# Nanobody substitutions at a helical site on a clostridial LpdD-like protein

A binder at this site has to cover nonpolar side chains while satisfying the acidic and basic ones interspersed with them. The surface is helical and belongs to an LpdD-like chaperone-like domain-containing protein from Clostridia. The binder is a 120-residue nanobody (VHH). All structures and effects on binding are computed, and none has been measured in the laboratory.

Target sequence, possibly one domain of the protein: MAGDMIFERELSFSRLTVRLERLGGDWAVLLSGGHSPHIGCTVLAVPRPSLTGDGSLSVTSSVLNVTGHKDERLCRFLAETVCRKKNAVTVCCGGFHEDGITEAQIREVIMAVEEIGGSV

Starting nanobody: QVQLVESGGGMVQPGGSLRLSCAASGFNIDDYLLSWVRRAPGKGPEWVSDIYELWGLTWYADSVKGRFTISRDNAKNTLYLQMNSLKPEDTALYYCARRPSFLQKEYDHWGQGTQVTVSS

This is the structural model for those sequences.
Amino acid sequence: MAGDMIFERELSFSRLTVRLERLGGDWAVLLSGGHSPHIGCTVLAVPRPSLTGDGSLSVTSSVLNVTGHKDERLCRFLAETVCRKKNAVTVCCGGFHEDGITEAQIREVIMAVEEIGGSV
Amino acid sequence: QVQLVESGGGMVQPGGSLRLSCAASGFNIDDYLLSWVRRAPGKGPEWVSDIYELWGLTWYADSVKGRFTISRDNAKNTLYLQMNSLKPEDTALYYCARRPSFLQKEYDHWGQGTQVTVSS
Repeated sequence: MAGDMIFERELSFSRLTVRLERLGGDWAVLLSGGHSPHIGCTVLAVPRPSLTGDGSLSVTSSVLNVTGHKDERLCRFLAETVCRKKNAVTVCCGGFHEDGITEAQIREVIMAVEEIGGSV
Repeated sequence: QVQLVESGGGMVQPGGSLRLSCAASGFNIDDYLLSWVRRAPGKGPEWVSDIYELWGLTWYADSVKGRFTISRDNAKNTLYLQMNSLKPEDTALYYCARRPSFLQKEYDHWGQGTQVTVSS
């Protein structure tokens, strides 16, 4: 069953991988990719009912950064997206690291993460 | 209910400055990819600049780099384009437009545009 929660996307310069693992009623998400994989950020997302009363969810996040803003935004997006869709506490850690990454390559990474977010 | 309303256009001499505004309603501008696109007389649409605050990114066409600055005011839900060192070639109808993400090739909403005319 672990295979059905692994998302892989081939980029022009690397592979991006997002692994989702259940932890009881909660989720753990691992983001990896680039030539020097690492843990750049960890985000804990906690669901709560929205104050709008329309049945939607609000998410509260806590962030632990090791590196710069891009890993934080990636991990936050994945943690919050899974948290909202699963209505469950979710942690995401990891990052995407590529020395000298270009604007076009950053766009590829973002598109892959957005596509995966739509698939979970 | 999604609306984009541009303002701030006008007539200006070469070398002058203008600041365009795009008031957004029906959505939060920080969750979408926002663009300025212009149409010069007799030409098709030309992309000018993007802001994608969800990912903390901005981009500019080569023809405007160093002269134009895209920004937003989250409290007013308003997008801006500061245009400095204006040239006759910048004469165009300027639109703001929205895309849900990089995954969508087409803009799903446009404003009606604001005219910028640079002439002596």

Numbering is sequential along each chain and follows no antibody scheme. In the starting model, the nanobody's CDR2 loop lies against target residues Arg73, Leu74, Phe77, Ile110, Val113 and Glu114, while CDR3 meets the helix from Arg107 to Glu115. Each step modifies the current lead, the best design so far, and is compared with it.

## CDR2 between target Arg73 and Glu114

Step 1 combines Y52A and G56K. The binder's Tyr52 lies against target Glu114 and hydrogen-bonds to it, while Gly56 only grazes target Arg73. The pair is predicted to be deleterious and is dropped. The variant cannot be placed reliably on the target. Either the missing phenol or a lysine near the positive Arg73 could be responsible.

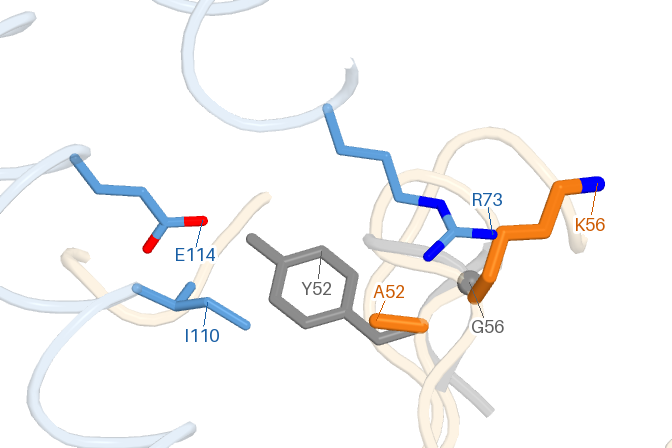
Y52A and G56K near target Arg73, Ile110 and Glu114, with old side chains in gray, new ones in orange and target residues in blue. Throughout, dashed lines are the polar contacts of just the one model drawn; only those that persist from model to model count as bonds in the text.

Step 2, L54F, enlarges a leucine that touches target Phe77 and makes a backbone hydrogen bond to Arg73. The predicted effect is roughly neutral, so Leu54 stays. Phe54 keeps both interactions and reaches target Arg76, and the binder's Leu57 meets Ile110. These gains may be offset nearby, where the binder's Glu53 loses its backbone bond to Arg73 and Trp55 its packing against Glu114.

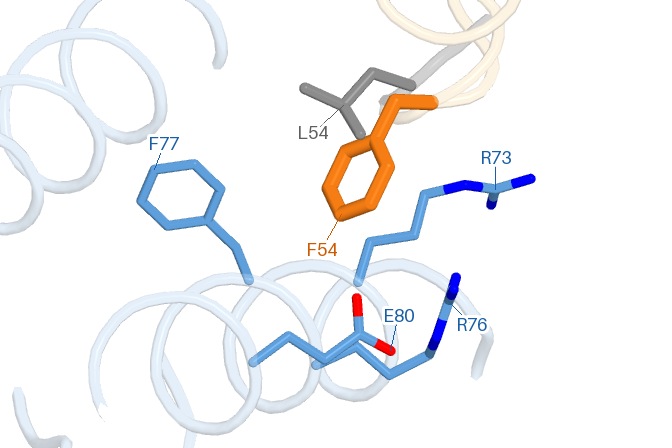
L54F beside target Arg73, Arg76, Phe77 and Glu80.

In step 3, Y52R replaces the tyrosine bonded to target Glu114. This is predicted to be strongly deleterious, and Tyr52 is retained. Although arginine could in principle pair with glutamate, no dependable complex emerges, suggesting that an opposite charge cannot stand in for the shape of the ring and the placement of its hydroxyl.

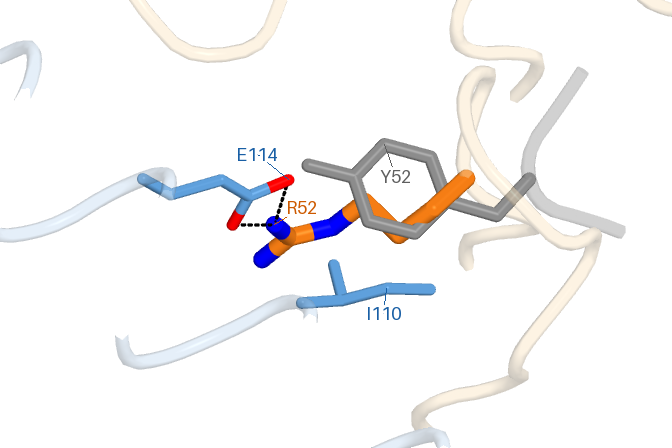
Y52R with target Ile110 and Glu114.

Step 4 makes W55F. The tryptophan contacts target Arg73, Leu74, Phe77, Ile110, Val113 and Glu114, and hydrogen-bonds to the last of these. The substitution is predicted to be beneficial and enters the current lead. Phe55 gives up Val113 and the hydrogen bond, but the binder's Tyr52 and Leu57 now rest on target Ile110, and its Trp59 on Glu103. The smaller ring probably lets the surrounding segment settle against the helix.

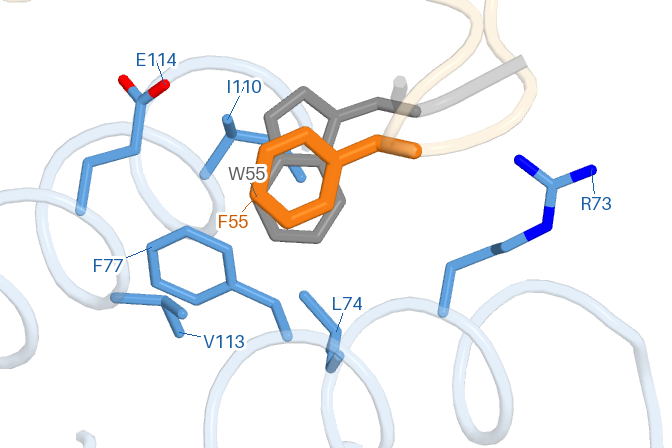
W55F among target Arg73, Leu74, Phe77, Ile110, Val113 and Glu114.

## CDR3 and the CDR2 flank along target Glu103 to Glu115

Step 5 pairs T58I with F102S. Thr58 has no persistent contact with the target, whereas Phe102 covers target Arg107, Ile110 and Met111 and bonds to Glu114 through its backbone. The prediction is strongly beneficial, and both substitutions are carried forward. Ser102 keeps the backbone bond and trades the packing for a side-chain hydrogen bond to Glu114, plausibly satisfying the carboxylate better. Ile58 also lacks a lasting contact, but this step cannot apportion the gain.

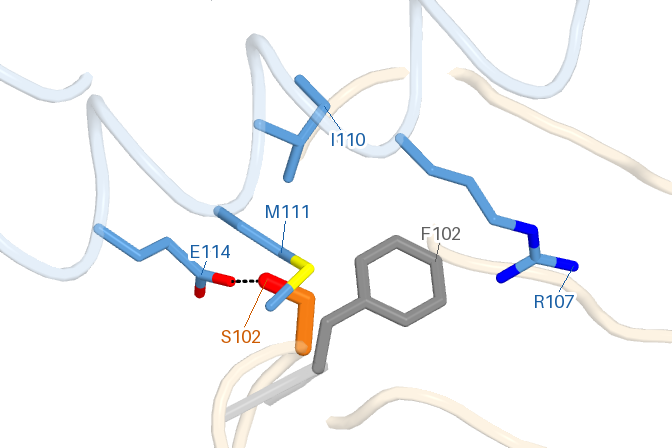
F102S with target Arg107, Ile110, Met111 and Glu114.

Step 6 introduces W59V and S101I. In the current lead, Trp59 lies across target Glu103 and Arg107 and hydrogen-bonds to the Glu103 backbone, while Ser101 just brushes Glu114. Together the substitutions are predicted to be strongly deleterious, and neither is kept. The model finds no convincing binding mode. Valine lacks both the broad face and the NH of the indole, a likely cost, though Ile101 may contribute.

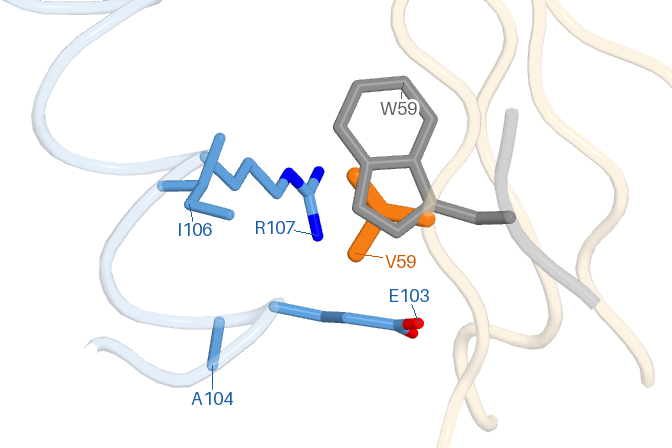
W59V near target Glu103, Ala104, Ile106 and Arg107.

Step 7 applies G56Q and W59E, changing the glycine at the edge of target Arg73 and the tryptophan spanning Glu103 and Arg107. A strongly deleterious prediction leaves the current lead in place. Glu59 forms a salt bridge with Arg107 but sits close to the negative Glu103. Elsewhere in the binder, Phe55 gains a backbone bond to Arg73, Glu53 loses its backbone bond and salt bridge to that residue, and Tyr52 leaves Ile110. Repulsion and lost packing may outweigh the new bridge, with the role of Gln56 unresolved.

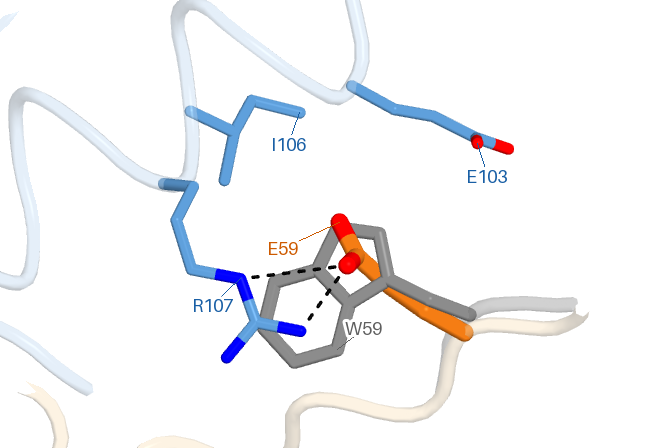
W59E beside target Glu103, Ile106 and Arg107.

Step 8, S101N, alters the serine that skims target Glu114. It is predicted to be about neutral and is not adopted. Asn101 makes equally marginal contact, as might be expected of a small polar residue at the rim of the interface.

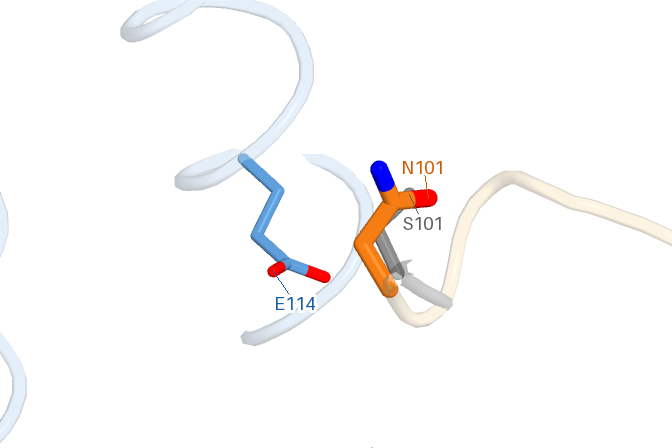
S101N next to target Glu114.

Step 9 combines Y52A and S102N. Both original residues hydrogen-bond to target Glu114, and Tyr52 also lies against Ile110. The combination is predicted to be strongly deleterious and is set aside. No reliable pose results, perhaps because two partners of the same carboxylate change at once.

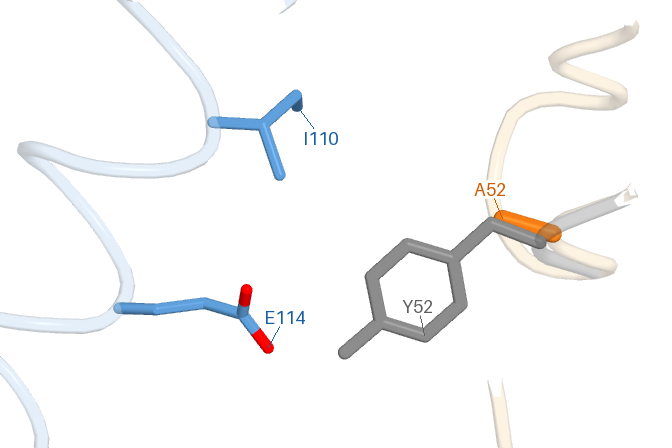
Y52A superimposed on the earlier design's pose, with target Ile110 and Glu114.

## The nonpolar patch around target Phe77 and Ile110

Step 10 makes L54I and L57V. Leu54 touches target Phe77 and bonds through its backbone to Arg73, while Leu57 contacts Ile106 and Ile110. Predicted to be beneficial, this variant becomes the current lead. Ile54 keeps only the backbone bond, and Val57 only the Ile110 contact. The binder's Trp59 now reaches Ile110, and Phe55 parts from Arg73. The β-branched residues may favor a better-fitting loop shape, but the contacts alone do not explain the gain.

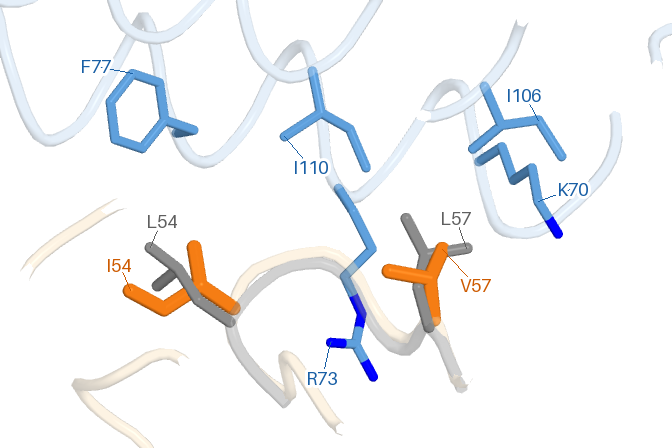
L57V and L54I with target Lys70, Arg73, Phe77, Ile106 and Ile110.

In step 11, F55W accompanies S101T. Phe55 sits against target Leu74, Phe77, Ile110 and Glu114, and Ser101 hardly reaches Glu114. The pair is predicted to be deleterious and is not retained. Trp55 recovers Arg73, Val113 and its hydrogen bond to Glu114, but the binder's Tyr52 loses Ile110. This mirrors step 4 and suggests that the larger ring gains contacts at its neighbor's expense, although an effect of Thr101 is not excluded.

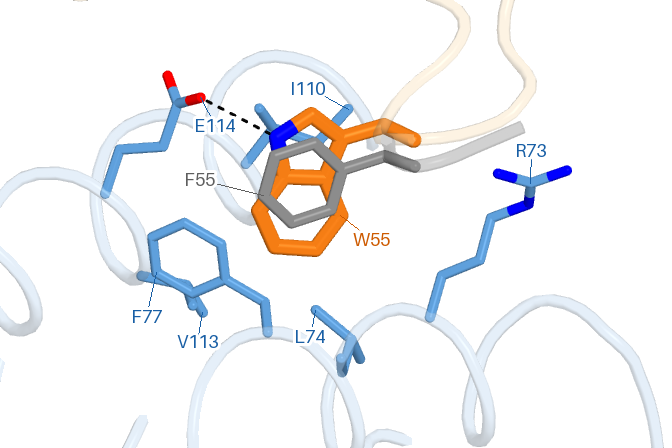
F55W among target Arg73, Leu74, Phe77, Ile110, Val113 and Glu114.

Step 12 introduces D50W and F55V. Asp50 forms a salt bridge with target Arg107, and Phe55 occupies the patch around Leu74, Phe77 and Ile110. The predicted effect is strongly deleterious, so both original residues stay. The variant has no well-defined placement. Valine may be too short to fill the patch, and tryptophan puts bulk where a charge pair was.

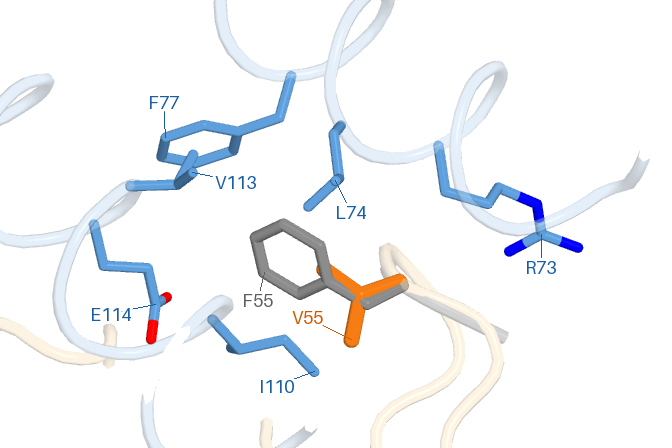
F55V overlaid on the earlier design's pose, with target Arg73, Leu74, Phe77, Ile110, Val113 and Glu114.

## Contacts at target Glu114 and Arg73

Step 13, S102D, replaces the serine that bonds to target Glu114 through both backbone and side chain. It is predicted to be strongly deleterious and is rejected. No trustworthy complex is obtained, most likely because a hydrogen-bond donor has become a negative charge facing another carboxylate.

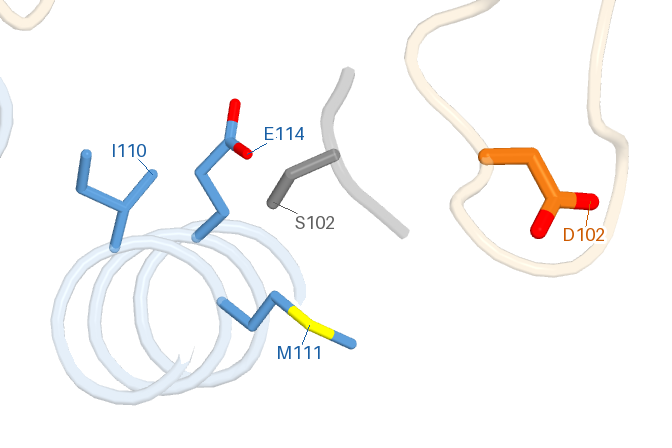
S102D placed on the earlier design's pose, near target Ile110, Met111 and Glu114.

Step 14 couples Y52M with I54L. Tyr52 engages target Ile110 and Glu114, and the Ile54 backbone bonds to Arg73. The current lead stands, as the prediction is strongly deleterious. The variant's orientation on the target is uncertain. Because earlier leads accommodate Leu54, suspicion falls mainly on methionine, which has neither the ring nor the hydroxyl of tyrosine.

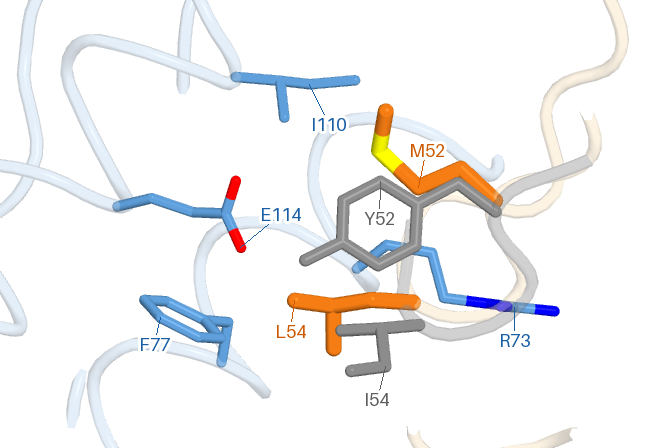
Y52M and I54L mapped onto the earlier design's pose, with target Arg73, Phe77, Ile110 and Glu114.

Step 15, S102F, returns the serine at target Glu114 to the starting phenylalanine. The reversion is predicted to be deleterious, and Ser102 remains. Phe102 again covers Arg107, Ile110 and Met111 but bonds to Glu114 only through its backbone. The binder's Phe55 regains Arg73, while Tyr52 loses Ile110 and Leu103 loses Met111. With position 102 isolated, serine appears to account for at least part of the gain in step 5, probably by donating a hydrogen bond and leaving its neighbors room.

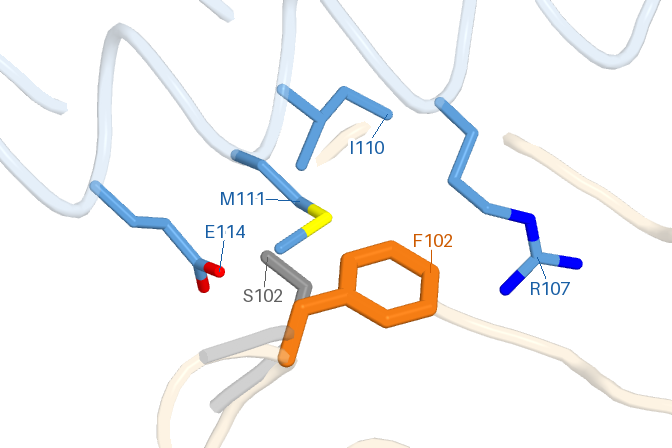
S102F against target Arg107, Ile110, Met111 and Glu114.

Step 16 applies I54D and G56R beside target Arg73, which bonds to the Ile54 backbone and lightly touches Gly56. This pair is predicted to be strongly deleterious and is discarded. The model settles on no clear pose. Arg56 could repel Arg73 or strain a turn suited to glycine, and Asp54 may be costly to desolvate near target Phe77.

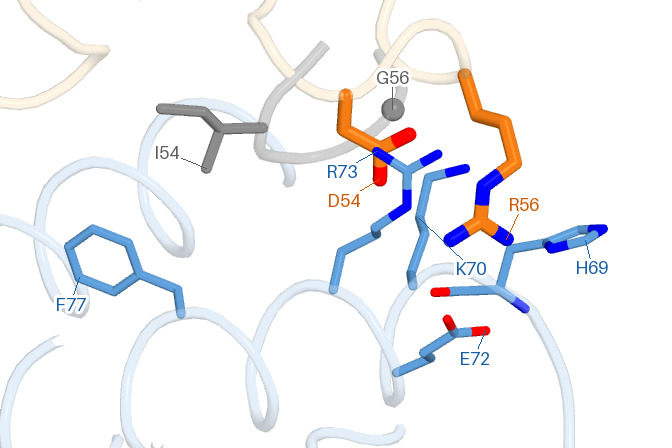
I54D and G56R superimposed on the earlier design's pose, with target His69, Lys70, Glu72, Arg73 and Phe77.

In step 17, S101Q and S102I replace adjacent serines, the first grazing target Glu114 and the second hydrogen-bonded to it. The outcome is predicted to be deleterious, so both serines are kept. Gln101 now lies against Glu114, and the binder's Leu103 adds a backbone bond to it. Ile102 keeps its own backbone bond and contacts Arg107, Ile110, Met111 and Glu114. The added contacts apparently do not repay the loss of the hydroxyl bond.

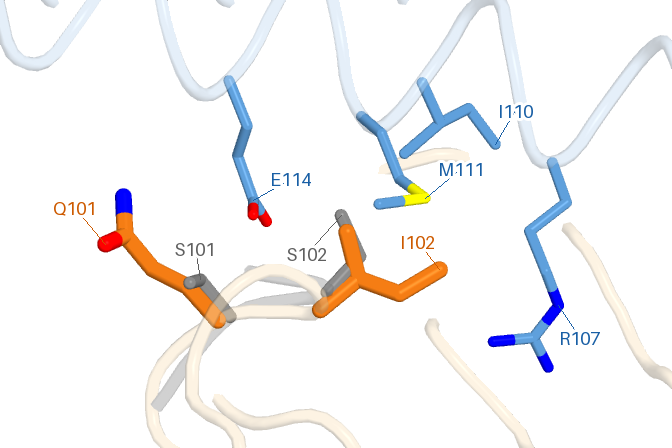
S102I and S101Q with target Arg107, Ile110, Met111 and Glu114.

Step 18 makes S102L and L103A. Ser102 bonds to target Glu114, and Leu103 rests on Met111, Glu114 and Glu115. The substitutions are predicted to be deleterious and go no further. Leu102 covers Arg107, Ile110 and Met111 and retains only the backbone bond to Glu114, while Ala103 scarcely reaches the target. The binder's Trp59 also loses its bond to the backbone of target Glu103. Lost hydrogen bonds and the shortened side chain may both contribute.

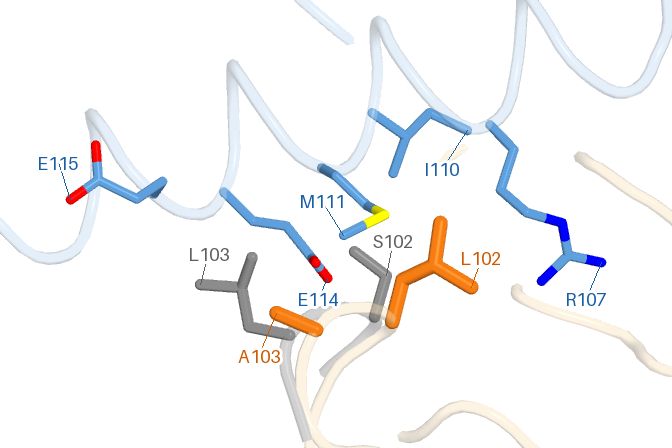
S102L and L103A near target Arg107, Ile110, Met111, Glu114 and Glu115.

## The charged edge at target Glu103 and Arg107

Step 19 combines D50W and W59D. Asp50 pairs with target Arg107, while Trp59 covers Glu103, Arg107 and Ile110 and bonds to the Glu103 backbone. The prediction is strongly deleterious, and the current lead is unchanged. Trp50 leans on Arg107, and Asp59 takes over the salt bridge but lies near Glu103. The framework residue Lys65 loses its salt bridge to Glu103, although the binder's Arg99 is no longer close to the like-charged Arg107. As in step 7, an acid at position 59 seems poorly suited to a surface bearing both charges, though neither step isolates it.

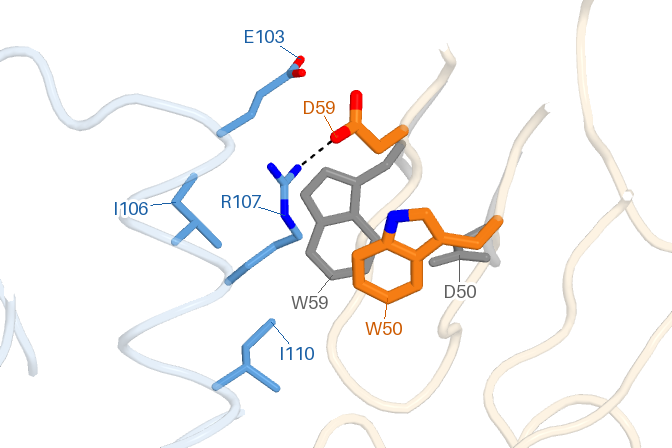
W59D and D50W with target Glu103, Ile106, Arg107 and Ile110.

## What the predictions favor at this site

The best design is the lead from step 10, carrying L54I, W55F, L57V, T58I and F102S. It is predicted to be a large improvement on the start, and its interface is modelled with confidence.

Final nanobody: QVQLVESGGGMVQPGGSLRLSCAASGFNIDDYLLSWVRRAPGKGPEWVSDIYEIFGVIWYADSVKGRFTISRDNAKNTLYLQMNSLKPEDTALYYCARRPSSLQKEYDHWGQGTQVTVSS

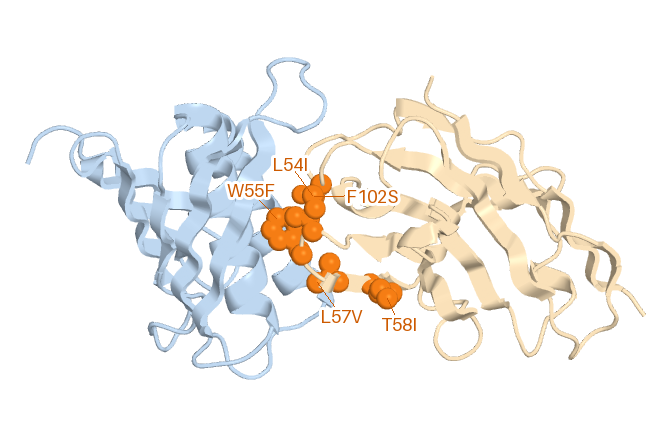
The whole final complex, with the target in pale blue, the binder in pale orange and side chains that differ from the start as orange spheres.

The predictions favor a binder that covers target Leu74, Phe77 and Ile110 without crowding. At binder position 55, phenylalanine is preferred to tryptophan even though it touches less of the target. Ile54 and Val57 are favored as a pair, and the contribution of Ile58 is unresolved.

Target Glu114 is best served by uncharged hydrogen-bond donors: an aromatic one at binder position 52 and a small one at 102. The binder's Leu103 adds nonpolar contact with target Met111, while position 101 is peripheral and accepts serine or asparagine. Trp59 offers a broad, neutral ring across target Glu103 and Arg107. Around these contacts, the binder's Asp50, Glu53 and Lys65 form salt bridges with Arg107, Arg73 and Glu103, respectively.

The predictions argue against replacing Tyr52 and against acidic or bulky nonpolar residues at position 102. On the weaker evidence of paired substitutions, they also disfavor valine or an acid at 59, long side chains at 56 and tryptophan at 50. An added contact or salt bridge is not enough at this site, where the favored side chains tend to be those that also let their neighbors reach the target.